# Side chains at the interface of a minibinder and cytidine deaminase

The target is a bacterial cytidine deaminase: MDLILFEAAKAARKNAYVPYSHFAVGAAVRAKDGRVFTGCNIENASYGLTVCAERNAIFAAVKEGVRDFETLLVTADTEGPVSPCGACRQVMAEFGISHIELTNLKGLSQCVSLEELLPYGFTLKEKE

The starting design is a minibinder of 82 residues: SLKEVMLAIWRALVRTEREIGRLENRLAILRRQRRAAGDSGDAERLDAEMRRVRRRLRRLRRRLARLEAEYDRLFAIYQAMQ

Modelled complex:
Amino acid sequence: MDLILFEAAKAARKNAYVPYSHFAVGAAVRAKDGRVFTGCNIENASYGLTVCAERNAIFAAVKEGVRDFETLLVTADTEGPVSPCGACRQVMAEFGISHIELTNLKGLSQCVSLEELLPYGFTLKEKE
Amino acid sequence: SLKEVMLAIWRALVRTEREIGRLENRLAILRRQRRAAGDSGDAERLDAEMRRVRRRLRRLRRRLARLEAEYDRLFAIYQAMQ
Repeated sequence: MDLILFEAAKAARKNAYVPYSHFAVGAAVRAKDGRVFTGCNIENASYGLTVCAERNAIFAAVKEGVRDFETLLVTADTEGPVSPCGACRQVMAEFGISHIELTNLKGLSQCVSLEELLPYGFTLKEKE
Repeated sequence: SLKEVMLAIWRALVRTEREIGRLENRLAILRRQRRAAGDSGDAERLDAEMRRVRRRLRRLRRRLARLEAEYDRLFAIYQAMQ
């Protein structure tokens, strides 16, 4: 488990905006250049406008010009390691984030690969 | 009240998405175990478990779609009442 990402994700989780579910999630992503970006979930009364912690962390990095990622870690107050939301799996695929650490606040950790989560990942990109 | 019903559905949406995510993660773990098992005695057991998880995921995804549609309908009604 990446302890720097874990502590960063826990810290970000404290800022979650979750007035409806009260289920706060934190995430941290490490760019291949070493920078760390964080996110928390932000709920909206219009359910579809809710943004998960993982997407917020990725978008914070992308806003700063990051395109290549090493590891994404997510954490929440759950009995076992928290699972990523469905929408964020496709966003992870878009940016090639293949190393995912699922954790809880107690430090239980499970590493999964993107290929394991999305065995038939989708892209519209051309290689050239 | 309408708001109370909408909040209950809002929370049901989150619970349903969390269960879908939990099962998708379980399926990811099962895929790893299945690859490690090769053609061992565990292969049939793991394949059966993966089939059960996939069936439940299909049901939950349909439930999620119904809850999303109902929430959107109630949200439009609430806004029209303003």

The binder lays its first helix along the site. Near one end, W10 sits among target Y20, S21, E43 and Y47, while R18 rests on target F23. The middle of the helix passes target S83 and R89, and farther along, R32 and R35 form salt bridges with target E116. The second helix adds contacts through Y71 and F75.

All structures and binding effects described here are predicted by computation, and none is an experimental observation. Target residues are always labelled as such; other residues, and all mutations, belong to the binder.

## 1. N25H+R31K+F75Y

This mutant is predicted to bind worse than the starting design. H25 exchanges a hydrogen bond to target Q110 for one to target S83, and Y75 adds contact with target A45. K31 loses arginine's bond to the backbone of target E116 and most of its contact with target P119. The gains apparently fail to cover the losses.

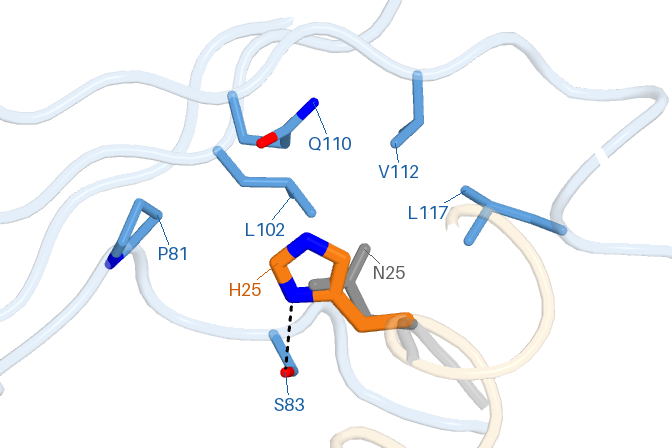
N25H near target S83, L102 and Q110, with the old side chain gray, the new one orange and target residues blue. These views use one predicted model apiece and draw its polar contacts as dashes; the text goes by what most predictions agree on, which may be fewer bonds.

## 2. V14L+R31L+R32H

Predicted binding is about the same, so the starting design stays. L14 only grazes target S21, and L31 still lies against target P119. H32 gives up the bond to the backbone of target C111, and neither it nor R35 pairs with target E116. The contacts do not explain why these losses cost so little.

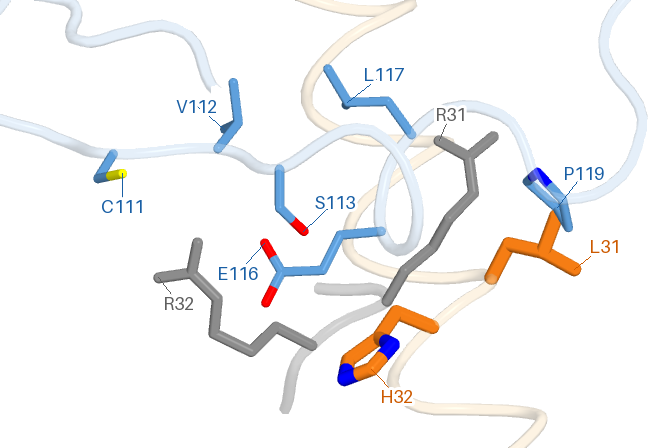
R31L and R32H beside target C111, E116 and P119.

## 3. L13I+E17L+R18V

The prediction here is worse binding. I13 and V18 keep their respective partners, target Y47 and F23, but leucine cannot replace the hydrogen bond from E17 to target Y47. W10 and R11 also lose their bonds to the target backbone, suggesting that this more hydrophobic stretch seats the helix less well.

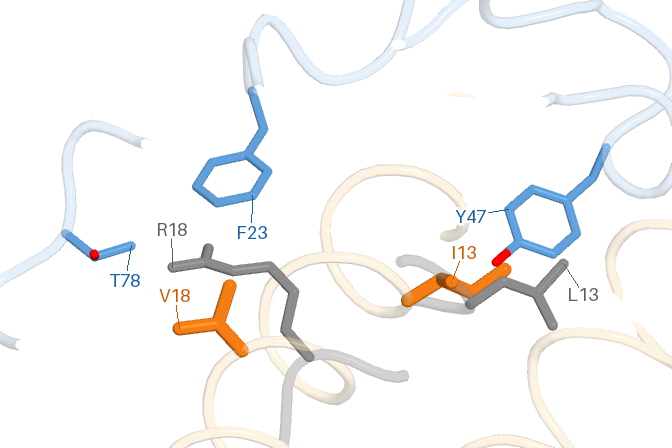
R18V and L13I with target F23, Y47 and T78.

## 4. E17D+I29Y+R31L

This combination is predicted to bind far worse. Aspartate is a carbon shorter than glutamate, and D17 no longer bonds to target Y47. Neither Y29 nor L31 holds a lasting contact, and N25 loses its bond to target Q110. Weakening separate parts of the interface at once may account for the large drop.

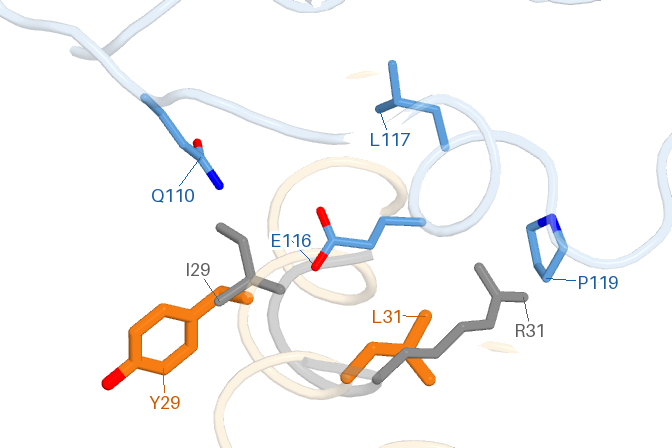
R31L and I29Y near target Q110, E116 and P119.

## 5. L13M+V14F+E17Q

This mutant is predicted to bind better and becomes the best design so far. F14 keeps valine's contact with target S21 and also reaches target F23, while M13 stays against target Y47. Q17 loses the hydrogen bond to that tyrosine. The new contact between aromatic side chains is a plausible source of the gain, though it is not tested alone. All three mutations carry forward.

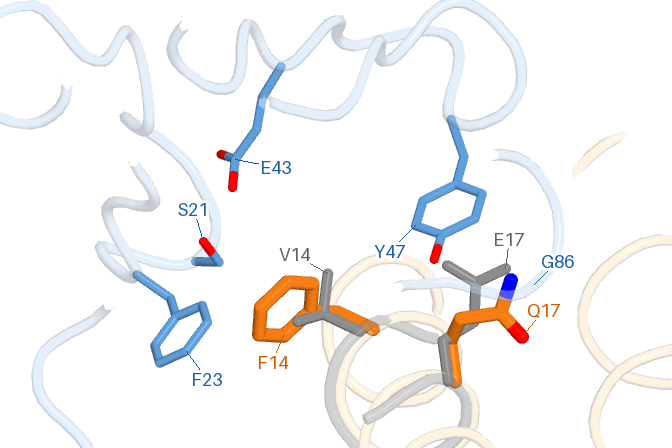
V14F and E17Q among target S21, F23, Y47 and G86.

## 6. M13W+E24W+R35Y

Against the best design so far, these aromatic replacements are predicted to bind worse. W13 still meets target Y47, and W24 lies against target R89 and P119. However, the salt bridges from E24 to target R89 and from R35 to target E116 disappear. Extra ring surface seems a poor exchange for those charge pairs here.

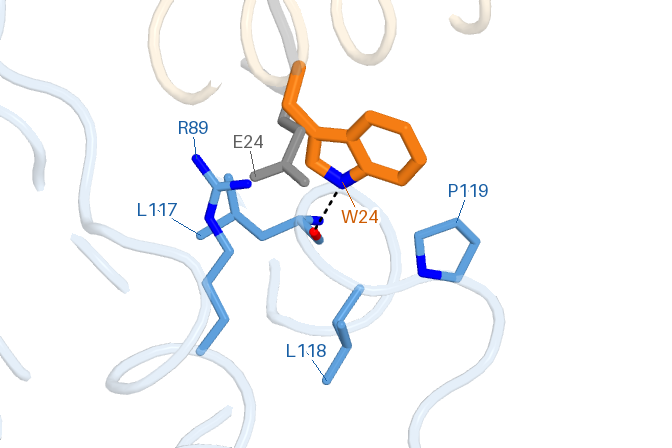
E24W beside target R89 and P119.

## 7. L7S+F14L+I29H

Predicted binding is far worse. The replaced residues touched target Y20 (L7), target S21 and F23 (F14), and target Q110 (I29). The mutant cannot be placed reliably on the target, so its new contacts are unknown, and loss of hydrophobic packing is only a possible explanation.

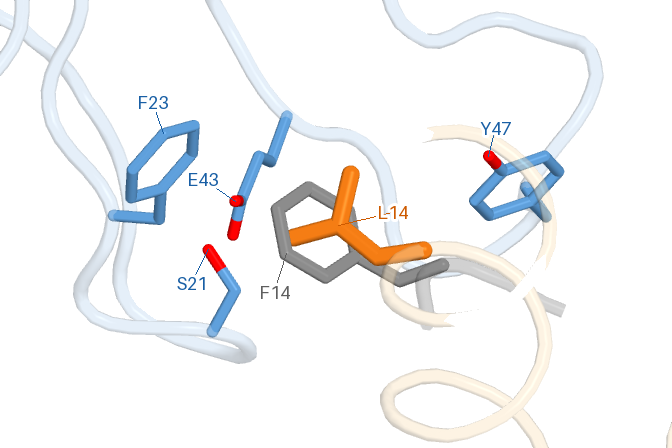
F14L with target S21, F23 and Y47.

## 8. F14K+I29R+F75R

With these added positive charges, the design is predicted to bind far worse. R29 maintains contact with target Q110, and R75 gains a hydrogen bond to target S46. K14, however, merely brushes target S21 and F23. A flexible, charged chain probably substitutes poorly for a flat ring there, although the arginines may share the blame.

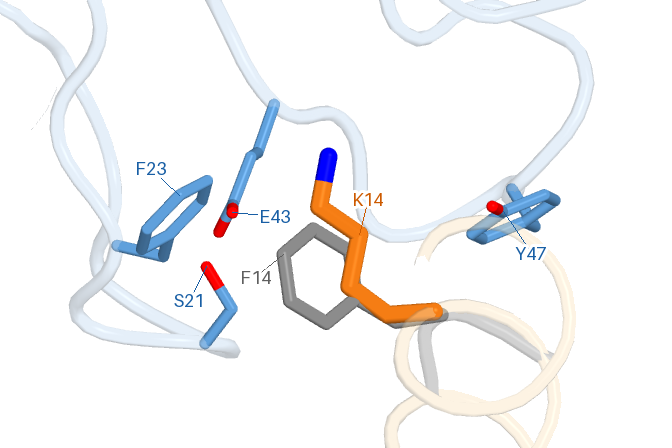
F14K near target S21, F23 and Y47.

## 9. G21N+N25T+I29L

Binding is predicted to be better, and all three mutations join the best design so far. N21 keeps glycine's backbone bond to target R89 and adds a side chain that fits against target S83, P84 and C85. T25 bonds to target S83 and R89 in place of target Q110, which L29 still touches.

Closer engagement of this target loop appears to outweigh losses nearby, including the contact of A28 with target L117 and the bond from R31 to the backbone of target E116.

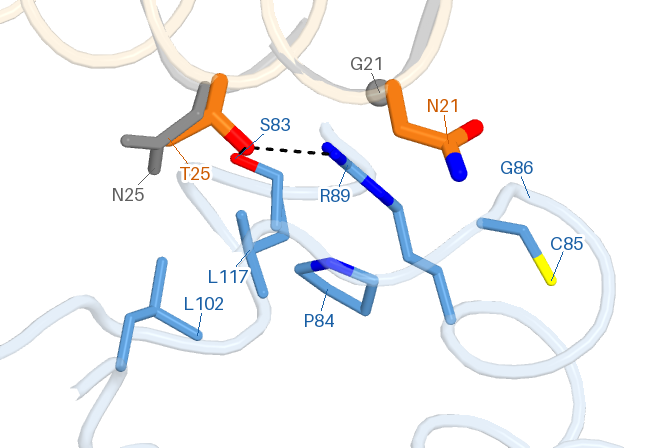
N25T and G21N alongside target S83, P84, C85 and R89.

## 10. W10Y+N21G+T25N

The mutant is predicted to bind far worse. Restoring G21 and N25 removes the packing against target S83, P84 and C85 and returns the hydrogen bond at position 25 to target Q110. The smaller ring of Y10 gains a bond to target T50 but loses contact with target S21 and E43. Both regions could contribute to the drop.

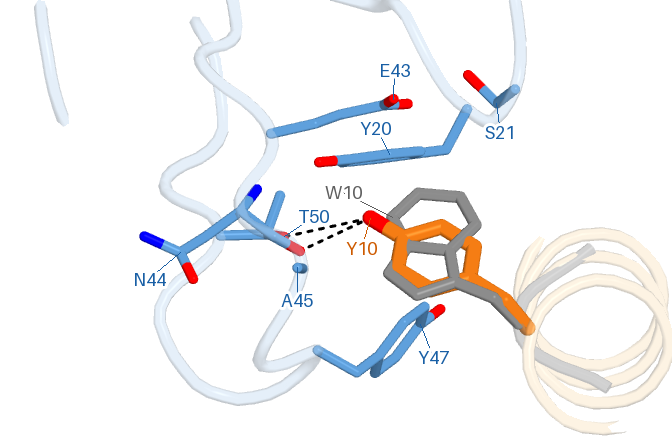
W10Y among target Y20, S21, E43, Y47 and T50.

## 11. L7F+M13V+R32V

Worse binding is predicted for this set. F7 and V13 retain contact with target Y20 and Y47, respectively. V32 touches target E116 but can neither pair with its charge nor supply arginine's bond to the backbone of target C111. R35 loses its salt bridge too, so the clearest changes lie at this polar end of the interface.

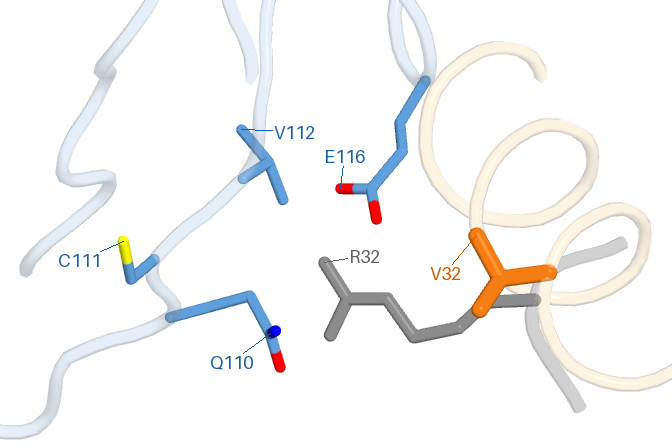
R32V beside target C111 and E116.

## 12. M13A+F14H+Q17E

Predicted binding is essentially unchanged, and the mutations are not kept. H14 contacts target S21 and F23 as phenylalanine does, consistent with a flat ring suiting this spot. A13 still touches target Y47 and bonds to it through the backbone, while E17 regains its own bond to that tyrosine.

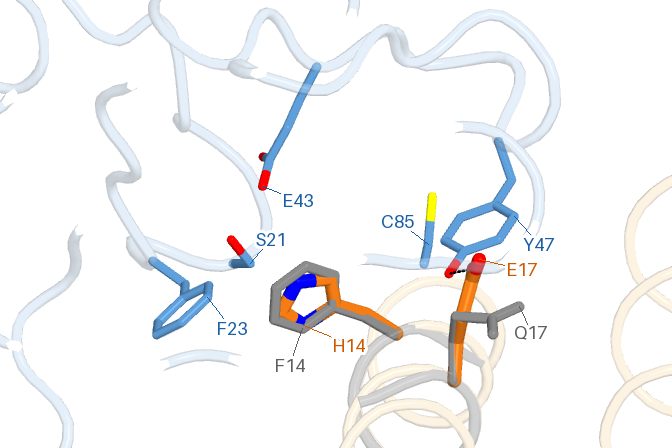
F14H and Q17E with target S21, F23 and Y47.

## 13. L7I+L29V+R35N

This mutant is predicted to bind worse. I7 loses hold of target Y20, V29 scarcely reaches target Q110, and neutral N35 has no salt bridge to target E116. Even conservative swaps alter shape: isoleucine and valine branch closer to the backbone than leucine, which may leave less surface where these partners sit.

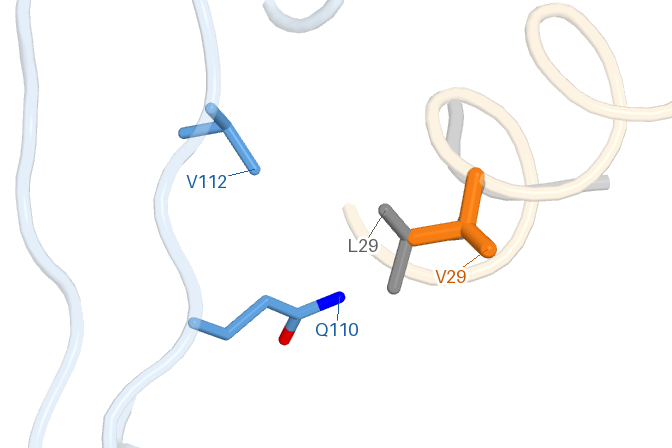
L29V near target Q110 and V112.

## 14. R18M+N21I+R31M

These hydrophobic replacements give far worse predicted binding. M18 still rests on target F23, and position 31 makes little contact before or after. I21 loses contact with target P84 and the backbone bond to target R89. Its branched shape may fit the loop poorly, but removing two positive charges could also matter.

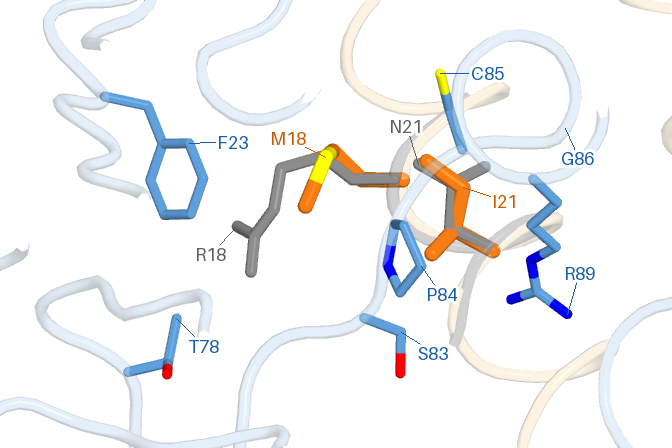
N21I and R18M with target F23, S83, P84, C85 and R89.

## 15. N21T+L29S+R32Y

The design is predicted to bind far worse with these mutations. T21 keeps most of asparagine's contacts but no longer lies against target S83, and the small S29 leaves target Q110. Y32 loses the bond to target C111, and salt bridging to target E116 vanishes. The damage probably accumulates along the helix.

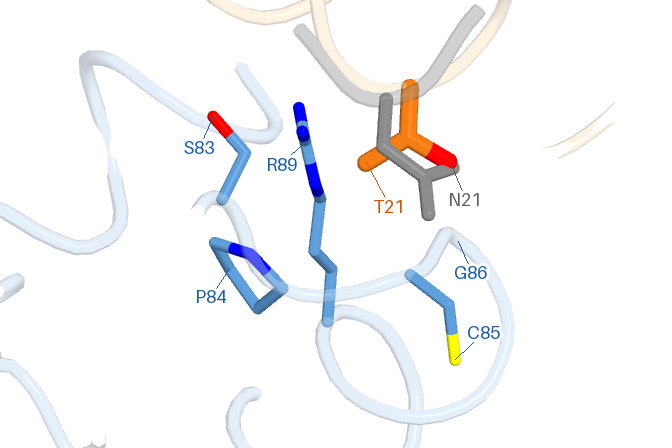
N21T beside target S83, P84, C85 and R89.

## 16. R22P+R32M+R35A

Far worse binding is again predicted. M32 touches target E116, but neither it nor A35 can form a salt bridge. Position 22 hardly meets the target in either form. Proline, however, lacks the backbone NH that a helix uses for hydrogen bonding, so it may add a structural penalty that the contacts do not reveal.

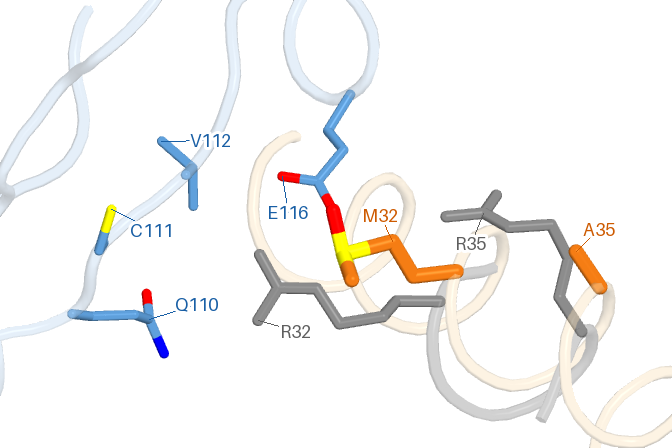
R32M and R35A near target C111 and E116.

## 17. M13Q+A36E+E68Q

This mutant is predicted to bind about as well as the best design so far, which is retained. Q13 lies against target Y47 as methionine does, suggesting that this contact tolerates a polar side chain. Positions 36 and 68 have no persistent partner before or after.

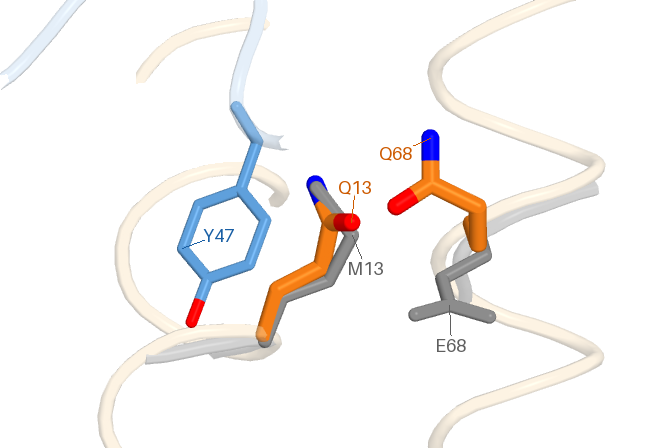
M13Q and E68Q with target Y47.

## 18. W10Y+S40G+R56E

The prediction is worse binding. Y10 keeps contact with target Y20 and Y47 and the bond to the backbone of target N44. It adds a bond to target T50 but lets go of target S21 and E43. Positions 40 and 56 make no lasting target contact, so losing tryptophan's broad ring is the likeliest cause, though indirect effects remain possible.

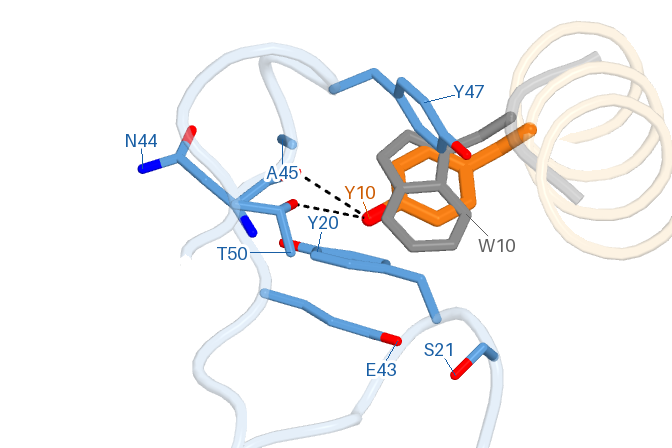
W10Y surrounded by target Y20, S21, E43, N44, Y47 and T50.

## 19. Q17M+T25N+R35E

This combination is predicted to bind far worse. M17, like glutamine, only skims target Y47. N25 trades threonine's bonds to target S83 and R89 for one to target Q110. E35 loses the salt bridge to target E116 and may be repelled by it. Gains elsewhere, including a bond from N21 to the backbone of target G86, apparently do not compensate.

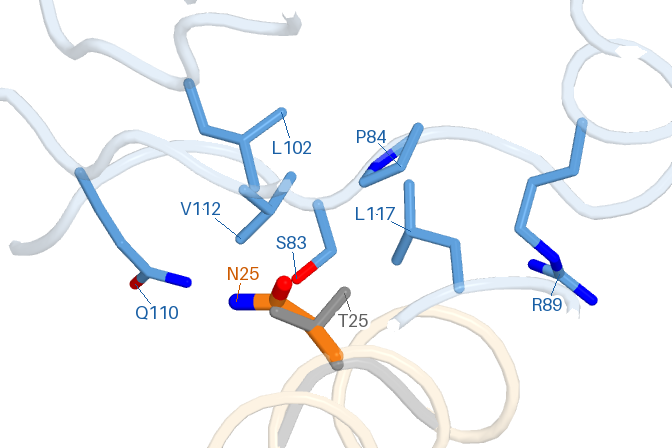
T25N near target S83, R89 and Q110.

## The final design and what the target favors

The best design overall is mutant 9, which carries L13M+V14F+E17Q+G21N+N25T+I29L relative to the start. It is predicted to bind far better than the starting design, and its interface is modelled with confidence.

Its sequence is: SLKEVMLAIWRAMFRTQREINRLETRLALLRRQRRAAGDSGDAERLDAEMRRVRRRLRRLRRRLARLEAEYDRLFAIYQAMQ

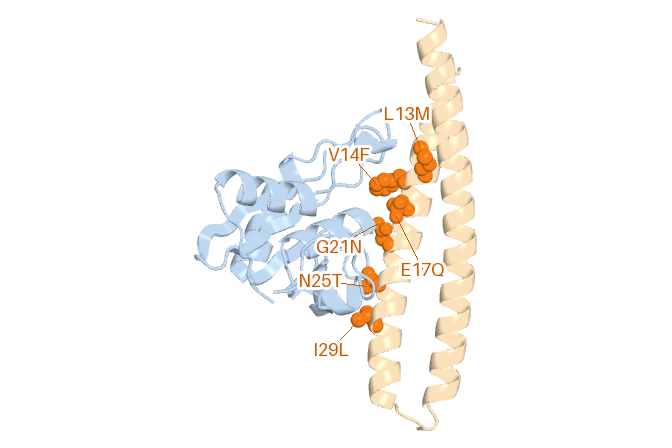
The final complex, with the target pale blue, the binder pale orange and side chains that differ from the start as orange spheres.

Around target Y20, F23 and Y47, the predictions favor broad rings: tryptophan at binder position 10 and phenylalanine at 14, where histidine also serves in one combination. L7, R11 and R18 support this patch, with Y71 bonding to the backbone of target A45. Position 13 accepts methionine, alanine or glutamine in the combinations tried, and position 17 accepts glutamine or glutamate.

In the middle, they favor compact polar residues, with N21 against target S83, P84 and C85, and T25 hydrogen bonding to target S83 and R89. Beyond these, L29 reaches target Q110, and arginines at 32 and 35 complement target E116. Mutants that lose those salt bridges generally have worse predicted binding, although mutant 2 is an exception.

The predictions argue against a smaller ring at 10, lysine at 14, isoleucine or threonine at 21, a short side chain at 29, a negative charge at 35 and proline within the first helix. Each of these comes from mutants with several changes, so the evidence is firmer for the combinations than for any single mutation.